# Reading a minibinder interface on a LysR-family regulator

## The surface under the binder

The surface covered by the binder was mostly helical, with a short strand and neighboring loops along one side. It offered leucines and aromatic rings in the middle and charged side chains around the rim. It belonged to a LysR-family transcriptional regulator from Gammaproteobacteria, and the sequence used may represent a single domain.

Target sequence: MPRGWVWDDTRTFLAVARHGTLSVAAAELHLGIATLSRRIERLEQALKLPLFVRQQSGYQLTEEGLG

Starting binder, 78 residues: SSPVGTVFPVAVHFFTSNFGEGNPELLRDLEEAKKAKTDDERIASIASIVKKHGLLNEKSKEIIDLMIDLKEKLRAAQ

The two are predicted to dock like this:
């Protein structure tokens, strides 16, 4: 991907980490939830690191991601 | 084991991918930053790299601010 896509994935991650829910992050970024999820998965694959765990209350940072 | 510890590799990836090509000094600094063992060290290393390499902008500020916020939330919870 071009370097612009790296920022797209990074800002998506930052929004989800800040808000804790996909719906709030999607609204802030003006994106569909499917697009958000795909960008997070792409970032996790690039880093070979799980960043979030999907739970009933939304996305939570993983214990690996928490340290 | 911290939220900063999760944001940090994302930050390193961002800087490597956007500014690393043709910038071996930046790449070396980013690799050295990965040796950080505390959240304070992680934040300080990213802030120092951004300043040294002239990379301060809205994007780098957002990344640094999130790490600081997450560190303070963890401190307040303890």
């Amino acid at each position: 991907m071009p370097r612009g896509w790296v920022w797209d994935d990074t800002r998506t991650f930052l929004a989800v980490a800040r808000h804790g829910t996909l719906s709030v992050a999607a609204a802030e970024l003006h994106l569909g939830i499917a697009t958000l999820s795909r960008r997070i998965e792409r970032l996790e694959q690039a880093l070979k690191l799980p960043l979030f765990v999907r739970q009933q209350s939304g996305y939570q940072l993983t214990e690996e991601g928490l340290g | 084991s911290s939220p900063v510890g999760t944001v940090f590799p994302v930050a390193v990836h961002f800087f490597t991918s956007n500014f690393g090509e043709g910038n071996p000094e930046l790449l070396r600094d980013l690799e050295e930053a990965k040796k950080a063992k505390t959240d304070d060290e992680r934040i300080a290393s990213i802030a120092s790299i951004v300043k040294k390499h002239g990379l301060l902008n809205e994007k780098s500020k957002e990344i640094i601010d999130l790490m600081i916020d997450l560190k303070e939330k963890l401190r307040a919870a303890q």

All structures and outcomes here were model predictions, and experiments might show something different.

At the outset, the binder's helix 1 lay across target residues including W7, T10, F13, L43, L47, L51 and L61, while its helix 4 met target T10, L14 and R18. Each mutant carried one replacement in the binder and was compared with the reference, meaning the best design up to that point.

## Helix 1 and the nonpolar center

The predicted binding call for F14N was a large loss. Binder F14, in helix 1, had rested against target W7 and T10, whereas the mutant could not be placed reliably on the target. Asparagine is smaller and more polar than phenylalanine, so it probably made a poor substitute for a broad ring beside tryptophan. The starting design remained the reference.

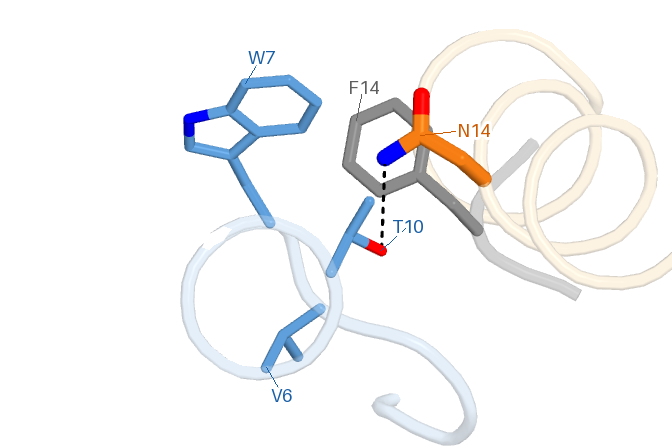
Binder replacement F14N near target V6, W7 and T10, with the old side chain in gray, the new one in orange and target residues in blue. Dashes in these pictures mark polar contacts in a single prediction; the text follows the consensus of the predictions, so the two can differ.

With the reference as the baseline, V10H sharply lowered predicted affinity. Binder V10 had nestled among target T10, F13, L43 and L51, and with histidine no dependable arrangement of the complex emerged. A larger, polar ring plausibly struggled both to fit and to satisfy its nitrogens in this oily site. Valine was retained.

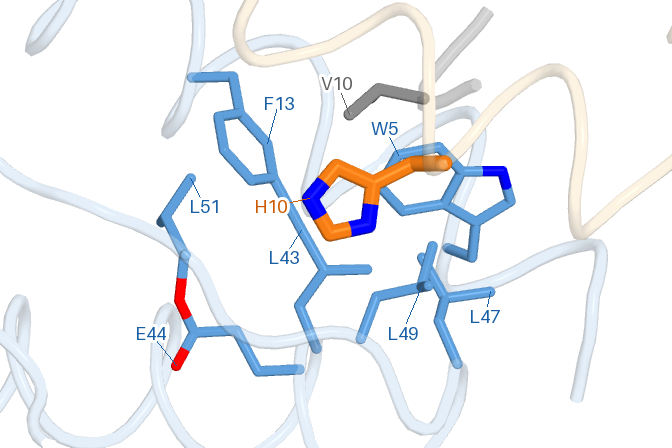
Binder replacement V10H with surrounding target residues, including F13, L43, L47 and L51.

Through V7L the binder gained a methylene group, and its modelled affinity fell. Binder V7 had leaned on target F13, but the mutant's position was too uncertain for its contacts to be read. Both side chains are hydrophobic, which suggested a problem of size or shape. The replacement was dropped.

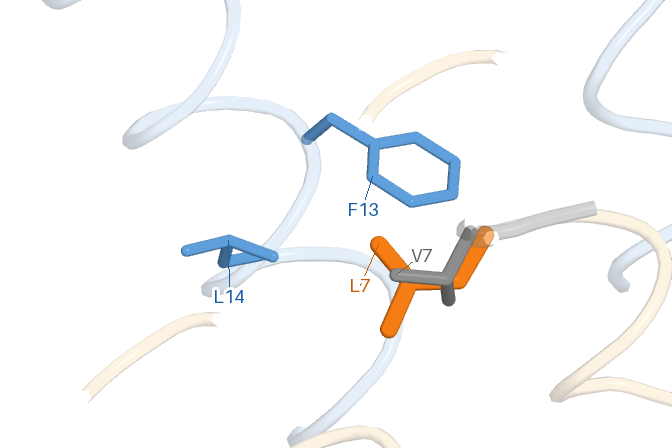
Binder replacement V7L beside target F13 and L14.

## The ends and middle of helix 1

In silico, P3K raised the expected affinity. Near the start of helix 1, binder P3 had only grazed target L61. Lysine settled against that leucine, and binder L70 also came into contact with it. Although lysine ends in a charge, its hydrocarbon stem can cover a nonpolar neighbor while the tip stays in water, a likely source of the benefit. This mutant became the reference.

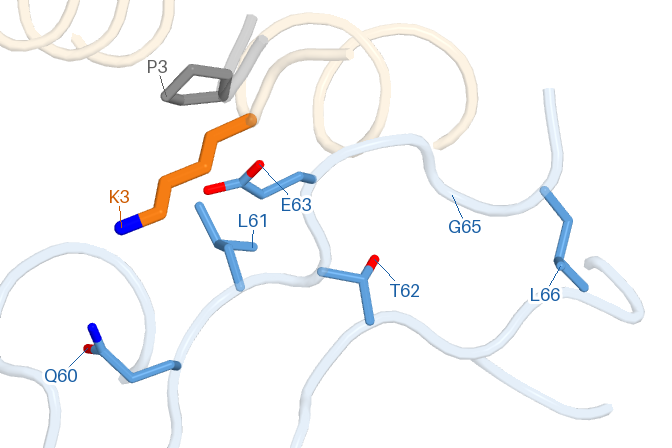
Binder replacement P3K near target Q60, L61, T62 and E63.

Relative to the new reference, V10L seemed to disfavor complex formation strongly in the model. Binder V10 had touched target F13, L43 and L51, and the leucine version yielded no trustworthy placement. Leucine preserved the nonpolar character yet fared badly, as histidine had. The simplest inference from both was that the site had little room for anything larger than valine, which stayed.

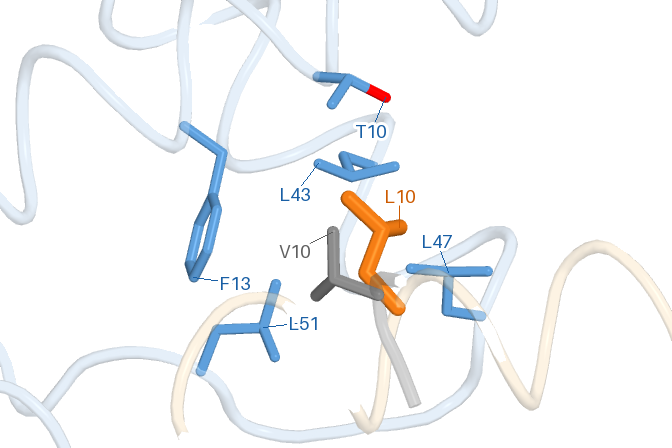
Binder replacement V10L among target T10, F13, L43, L47 and L51.

For S17Q, the computed call was essentially no change. Binder S17, toward the far end of helix 1, had lain against target V6, and glutamine did the same. The longer polar side chain found no additional partner, suggesting a position with room to spare and little to gain from this exchange. The reference kept serine.

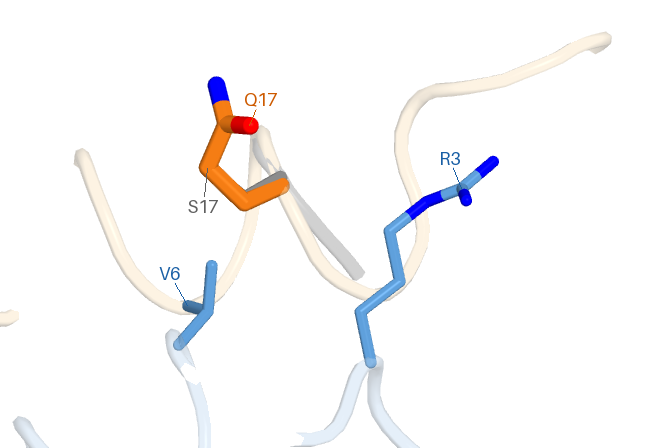
Binder replacement S17Q near target R3 and V6.

Against the baseline that now contained K3, V7L lowered predicted affinity. This time the complex could be interpreted: leucine touched target F13 just as valine had, and binder T6 gained a hydrogen bond to the backbone of target E64. These contacts did not explain the decline, but the result in both backgrounds pointed to a preference for the more compact valine. The reference was unchanged.

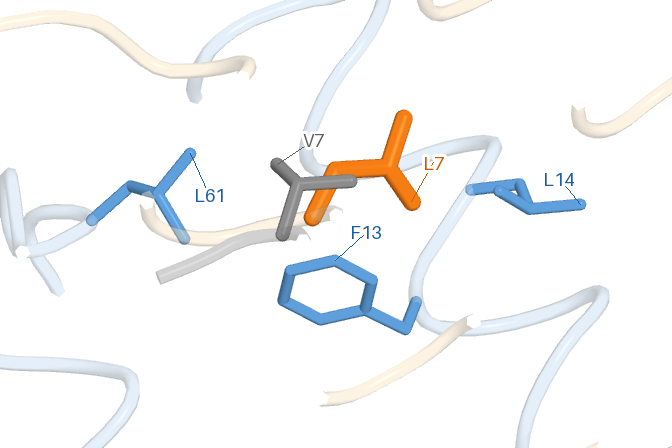
Binder replacement V7L with target F13, L14 and L61.

With K3R the binder exchanged one basic side chain for another, and its computed affinity fell. Arginine still lay on target L61, and binder T6 picked up contact with target F13. However, binder T6 lost a hydrogen bond to target T62, and binder L70 left target L61. The broad guanidinium group may have disturbed this corner, so positive charge alone was evidently insufficient. Lysine stayed.

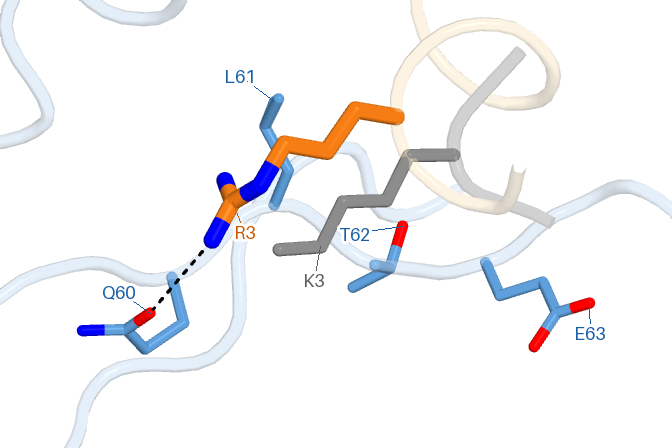
Binder replacement K3R beside target Q60, L61, T62 and E63.

## Helix 4 at the arginine rim

In silico, E62D was expected to raise affinity greatly. Binder E62, in helix 4, had touched target L14 and formed a salt bridge with target R18. Aspartate kept both interactions and added a hydrogen bond to R18 involving backbone. Elsewhere, binder I63 met target T10, binder L66 met target R18, and binder T6 bonded to the backbone of target E64.

Aspartate carries the same charge as glutamate on a shorter, less flexible stem. It may therefore have let helix 4 sit more snugly while preserving the ion pair. The reference became P3K+E62D.

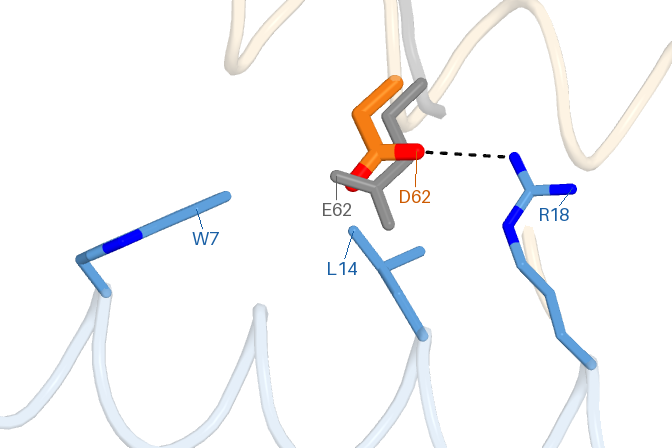
Binder replacement E62D near target W7, L14 and R18.

## The contact face of helix 1

Relative to this reference, H13F appeared strongly unfavorable for the modelled complex. Binder H13 had touched target L47, and phenylalanine extended that contact to target V6, L43 and A46. Meanwhile, binder D62 lost its packing on target L14 and its hydrogen bond involving backbone with target R18, and binder I63 parted from target T10. Better local packing may thus have come at the expense of helix 4. Histidine was kept.

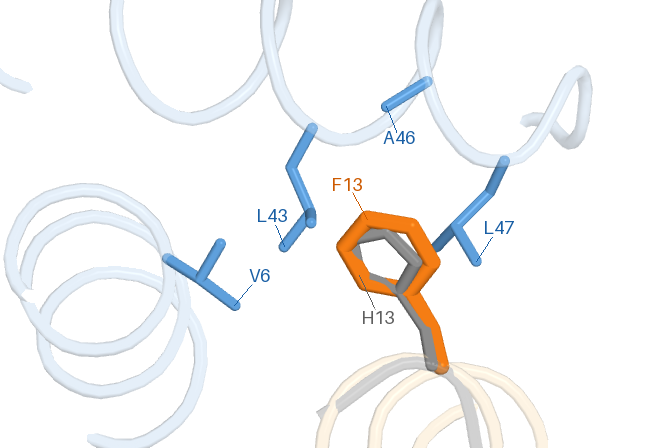
Binder replacement H13F among target V6, L43, A46 and L47.

The predicted call for K3W was a heavy loss. Lysine had covered target L61, but tryptophan held no consistent contact with the target. Binder T6 came to rest against target T62 while losing a hydrogen bond to it, and binder D62 gave up its contact with target L14 and the added hydrogen bond to target R18. Taken with proline and arginine, this suggested that the position suited a slender, flexible side chain. The reference stood.

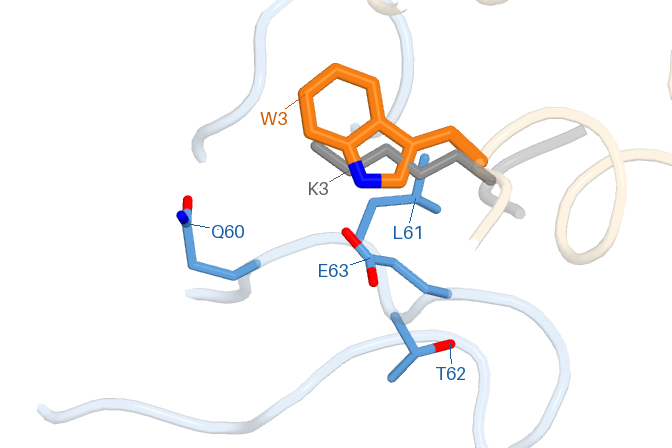
Binder replacement K3W near target Q60, L61, T62 and E63.

With P3K+E62D as the baseline, F14N lowered computed affinity steeply. Asparagine kept the phenylalanine's partners, target W7 and T10, and added a hydrogen bond to T10. Binder S1 also bonded to target E63, while binder V7 reached target L61 and binder N18 reached target V6. Presumably none of this repaid the loss of the aromatic surface, a reading consistent with the earlier result. Phenylalanine remained.

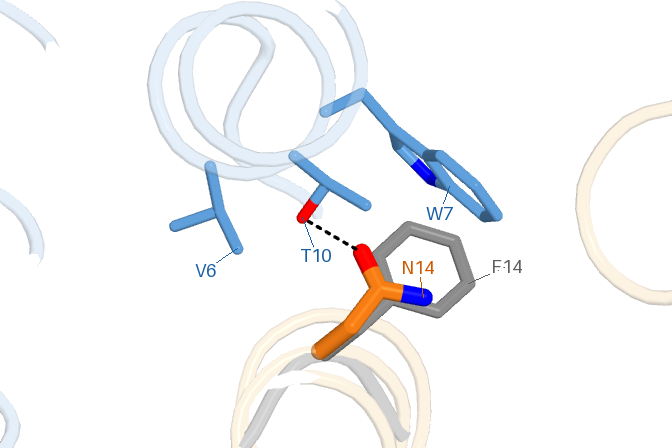
Binder replacement F14N beside target V6, W7 and T10.

Through T6N the binder traded a hydroxyl-bearing side chain for an amide, and its predicted affinity plunged. Binder T6 had packed against target L51 and L61 while hydrogen bonding to target T62 and to the backbone at T62 and E64. The mutant had no reliable docked position. Asparagine can form hydrogen bonds, but it probably lacked the geometry and the methyl group needed here, and it was not adopted.

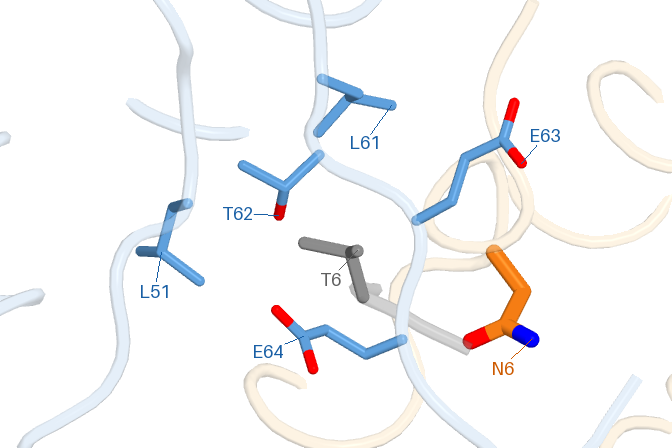
Binder replacement T6N, laid onto the earlier design's pose, with target L51, L61, T62, E63 and E64.

In silico, T6M brought a large drop in expected affinity. Methionine retained contact with target L61 but lost the threonine's hydrogen bonds and its contact with target L51. The binder shifted: its V10 met target T10, but its S1, S2 and D62 lost interactions with target E63, E64 and L14, respectively. Since neither a polar nor a nonpolar substitute served, threonine probably mattered because it combined both properties in a small side chain. It stayed in the reference.

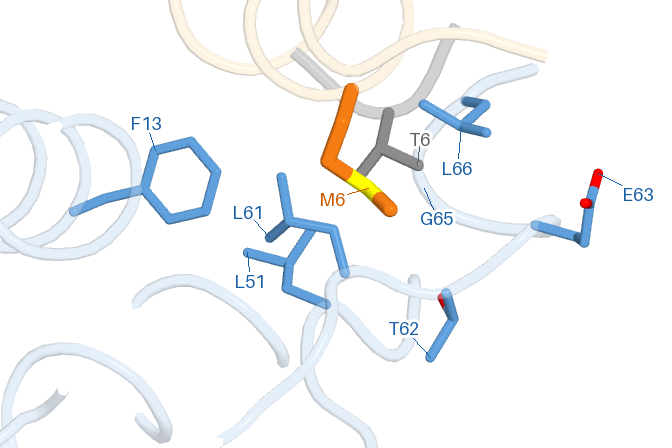
Binder replacement T6M with nearby target residues, including F13, L51, L61 and T62.

Relative to the reference, N18E seemed to leave predicted complex formation about the same. Binder N18 had brushed target R3 and V6, and glutamate made similarly faint contacts that extended to target G4 and W7. It formed no salt bridge with the nearby arginine. Binder S1 gained a hydrogen bond to target E63, while binder D69 lost its salt bridge with target R18. This looked like a loosely engaged position, and asparagine was left in place.

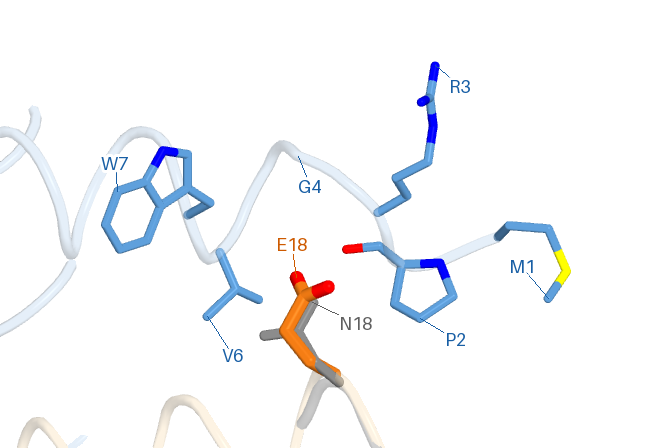
Binder replacement N18E near target R3, G4, V6 and W7.

## The binder's N terminus and the acidic loop

The modelled call for S2L was a large loss. Binder S2, in the loop preceding helix 1, had shared a backbone-to-backbone hydrogen bond with target E64. No convincing complex was obtained for the mutant. Leucine has the same backbone groups, so any effect on that bond would have been indirect. Serine often caps the start of a helix, and losing such a cap or adding bulk may have upset the local shape. Serine was retained.

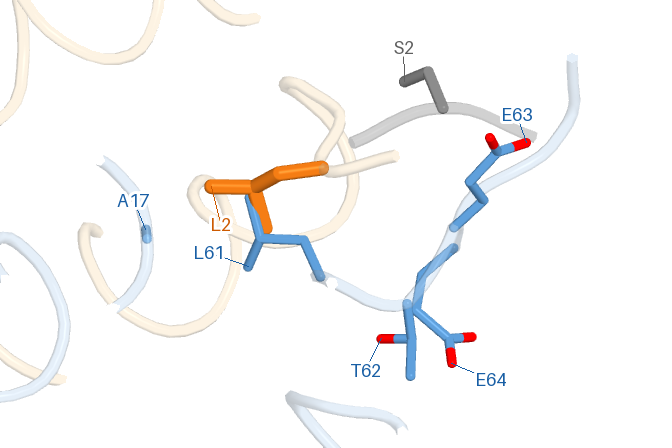
Binder replacement S2L, laid onto the earlier design's pose, near target L61, T62, E63 and E64.

Taking the same reference as the baseline, G5Q greatly lowered predicted affinity. Binder G5, early in helix 1, had scarcely reached target E64. Glutamine pressed against it, and binder D69 lost its salt bridge with target R18. That bridge had also vanished in N18E without a clear penalty, so it was a weak explanation. Glycine may instead have provided clearance for the target loop, and it was kept.

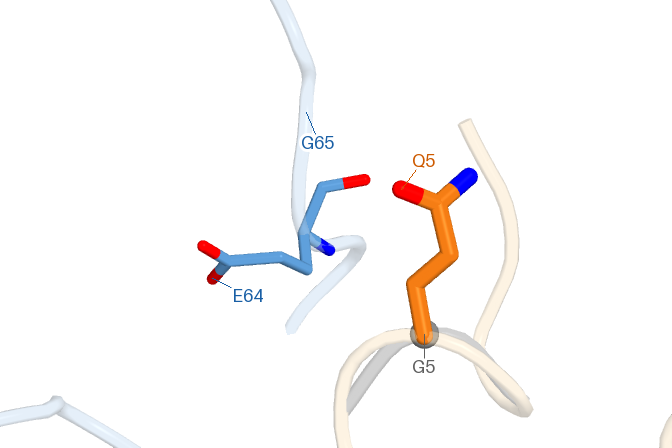
Binder replacement G5Q beside target E64 and G65.

## Helix 4 beside the tryptophan

Through K59I the binder gave up a charge in helix 4, and its computed affinity rose greatly. Binder K59 had touched only target W7, whereas isoleucine packed against target W7, T10, R11 and L14. Binder N18 and F19 also met target W7, and binder H13 met target V6. In exchange, binder T6, V10 and I63 lost contact with target L61, L43 and T10, respectively.

A branched nonpolar side chain plausibly filled this patch better than lysine, while removing a positive charge close to target R11. The replacement was carried forward.

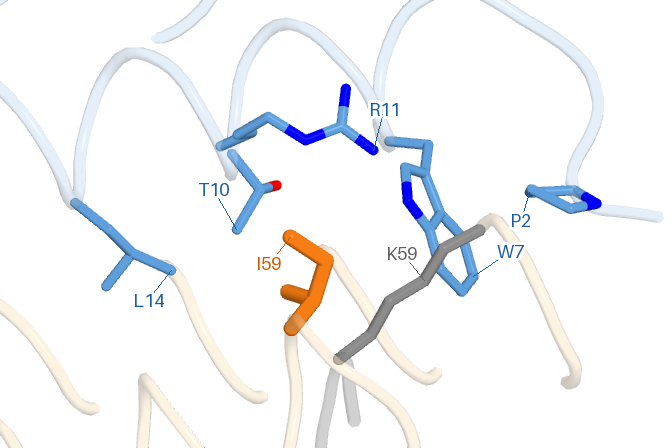
Binder replacement K59I with target W7, T10, R11 and L14.

## The assembled interface

The best design overall was P3K+E62D+K59I. It was predicted to bind far better than the starting design, and its interface was modelled with confidence.

Final binder: SSKVGTVFPVAVHFFTSNFGEGNPELLRDLEEAKKAKTDDERIASIASIVKKHGLLNEISKDIIDLMIDLKEKLRAAQ

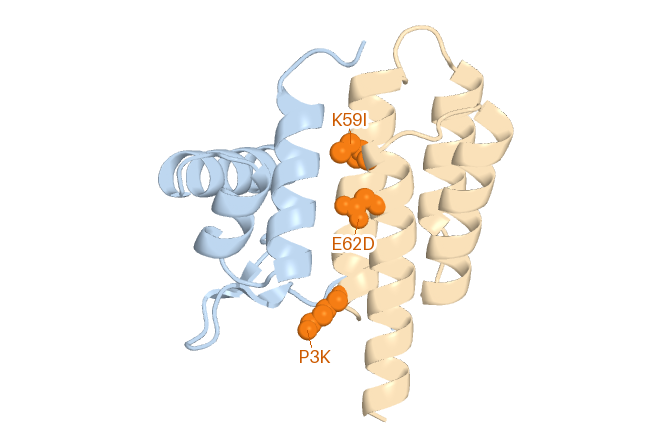
The whole final complex, with the target in pale blue, the binder in pale orange and side chains that differ from the start as orange spheres.

## What this target wants from a binder

Along helix 1, the predictions favored close fit: valines at binder positions 7 and 10 against target F13, an aromatic ring at 14 against target W7 and T10, and histidine over phenylalanine at 13. Near the target's strand and acidic loop, they favored serine at binder position 2, a slender lysine at 3, glycine at 5, and threonine at 6 for both packing and hydrogen bonding. Binder positions 17 and 18 tolerated the polar alternatives tried.

On helix 4, the predictions favored a branched hydrophobic residue at binder position 59, between target W7 and L14, and a short acidic one at 62, paired with target R18. They argued against extra bulk in the first half of helix 1, against trading the ring at 14 for a small polar group, and against local contacts gained at the cost of the fit elsewhere.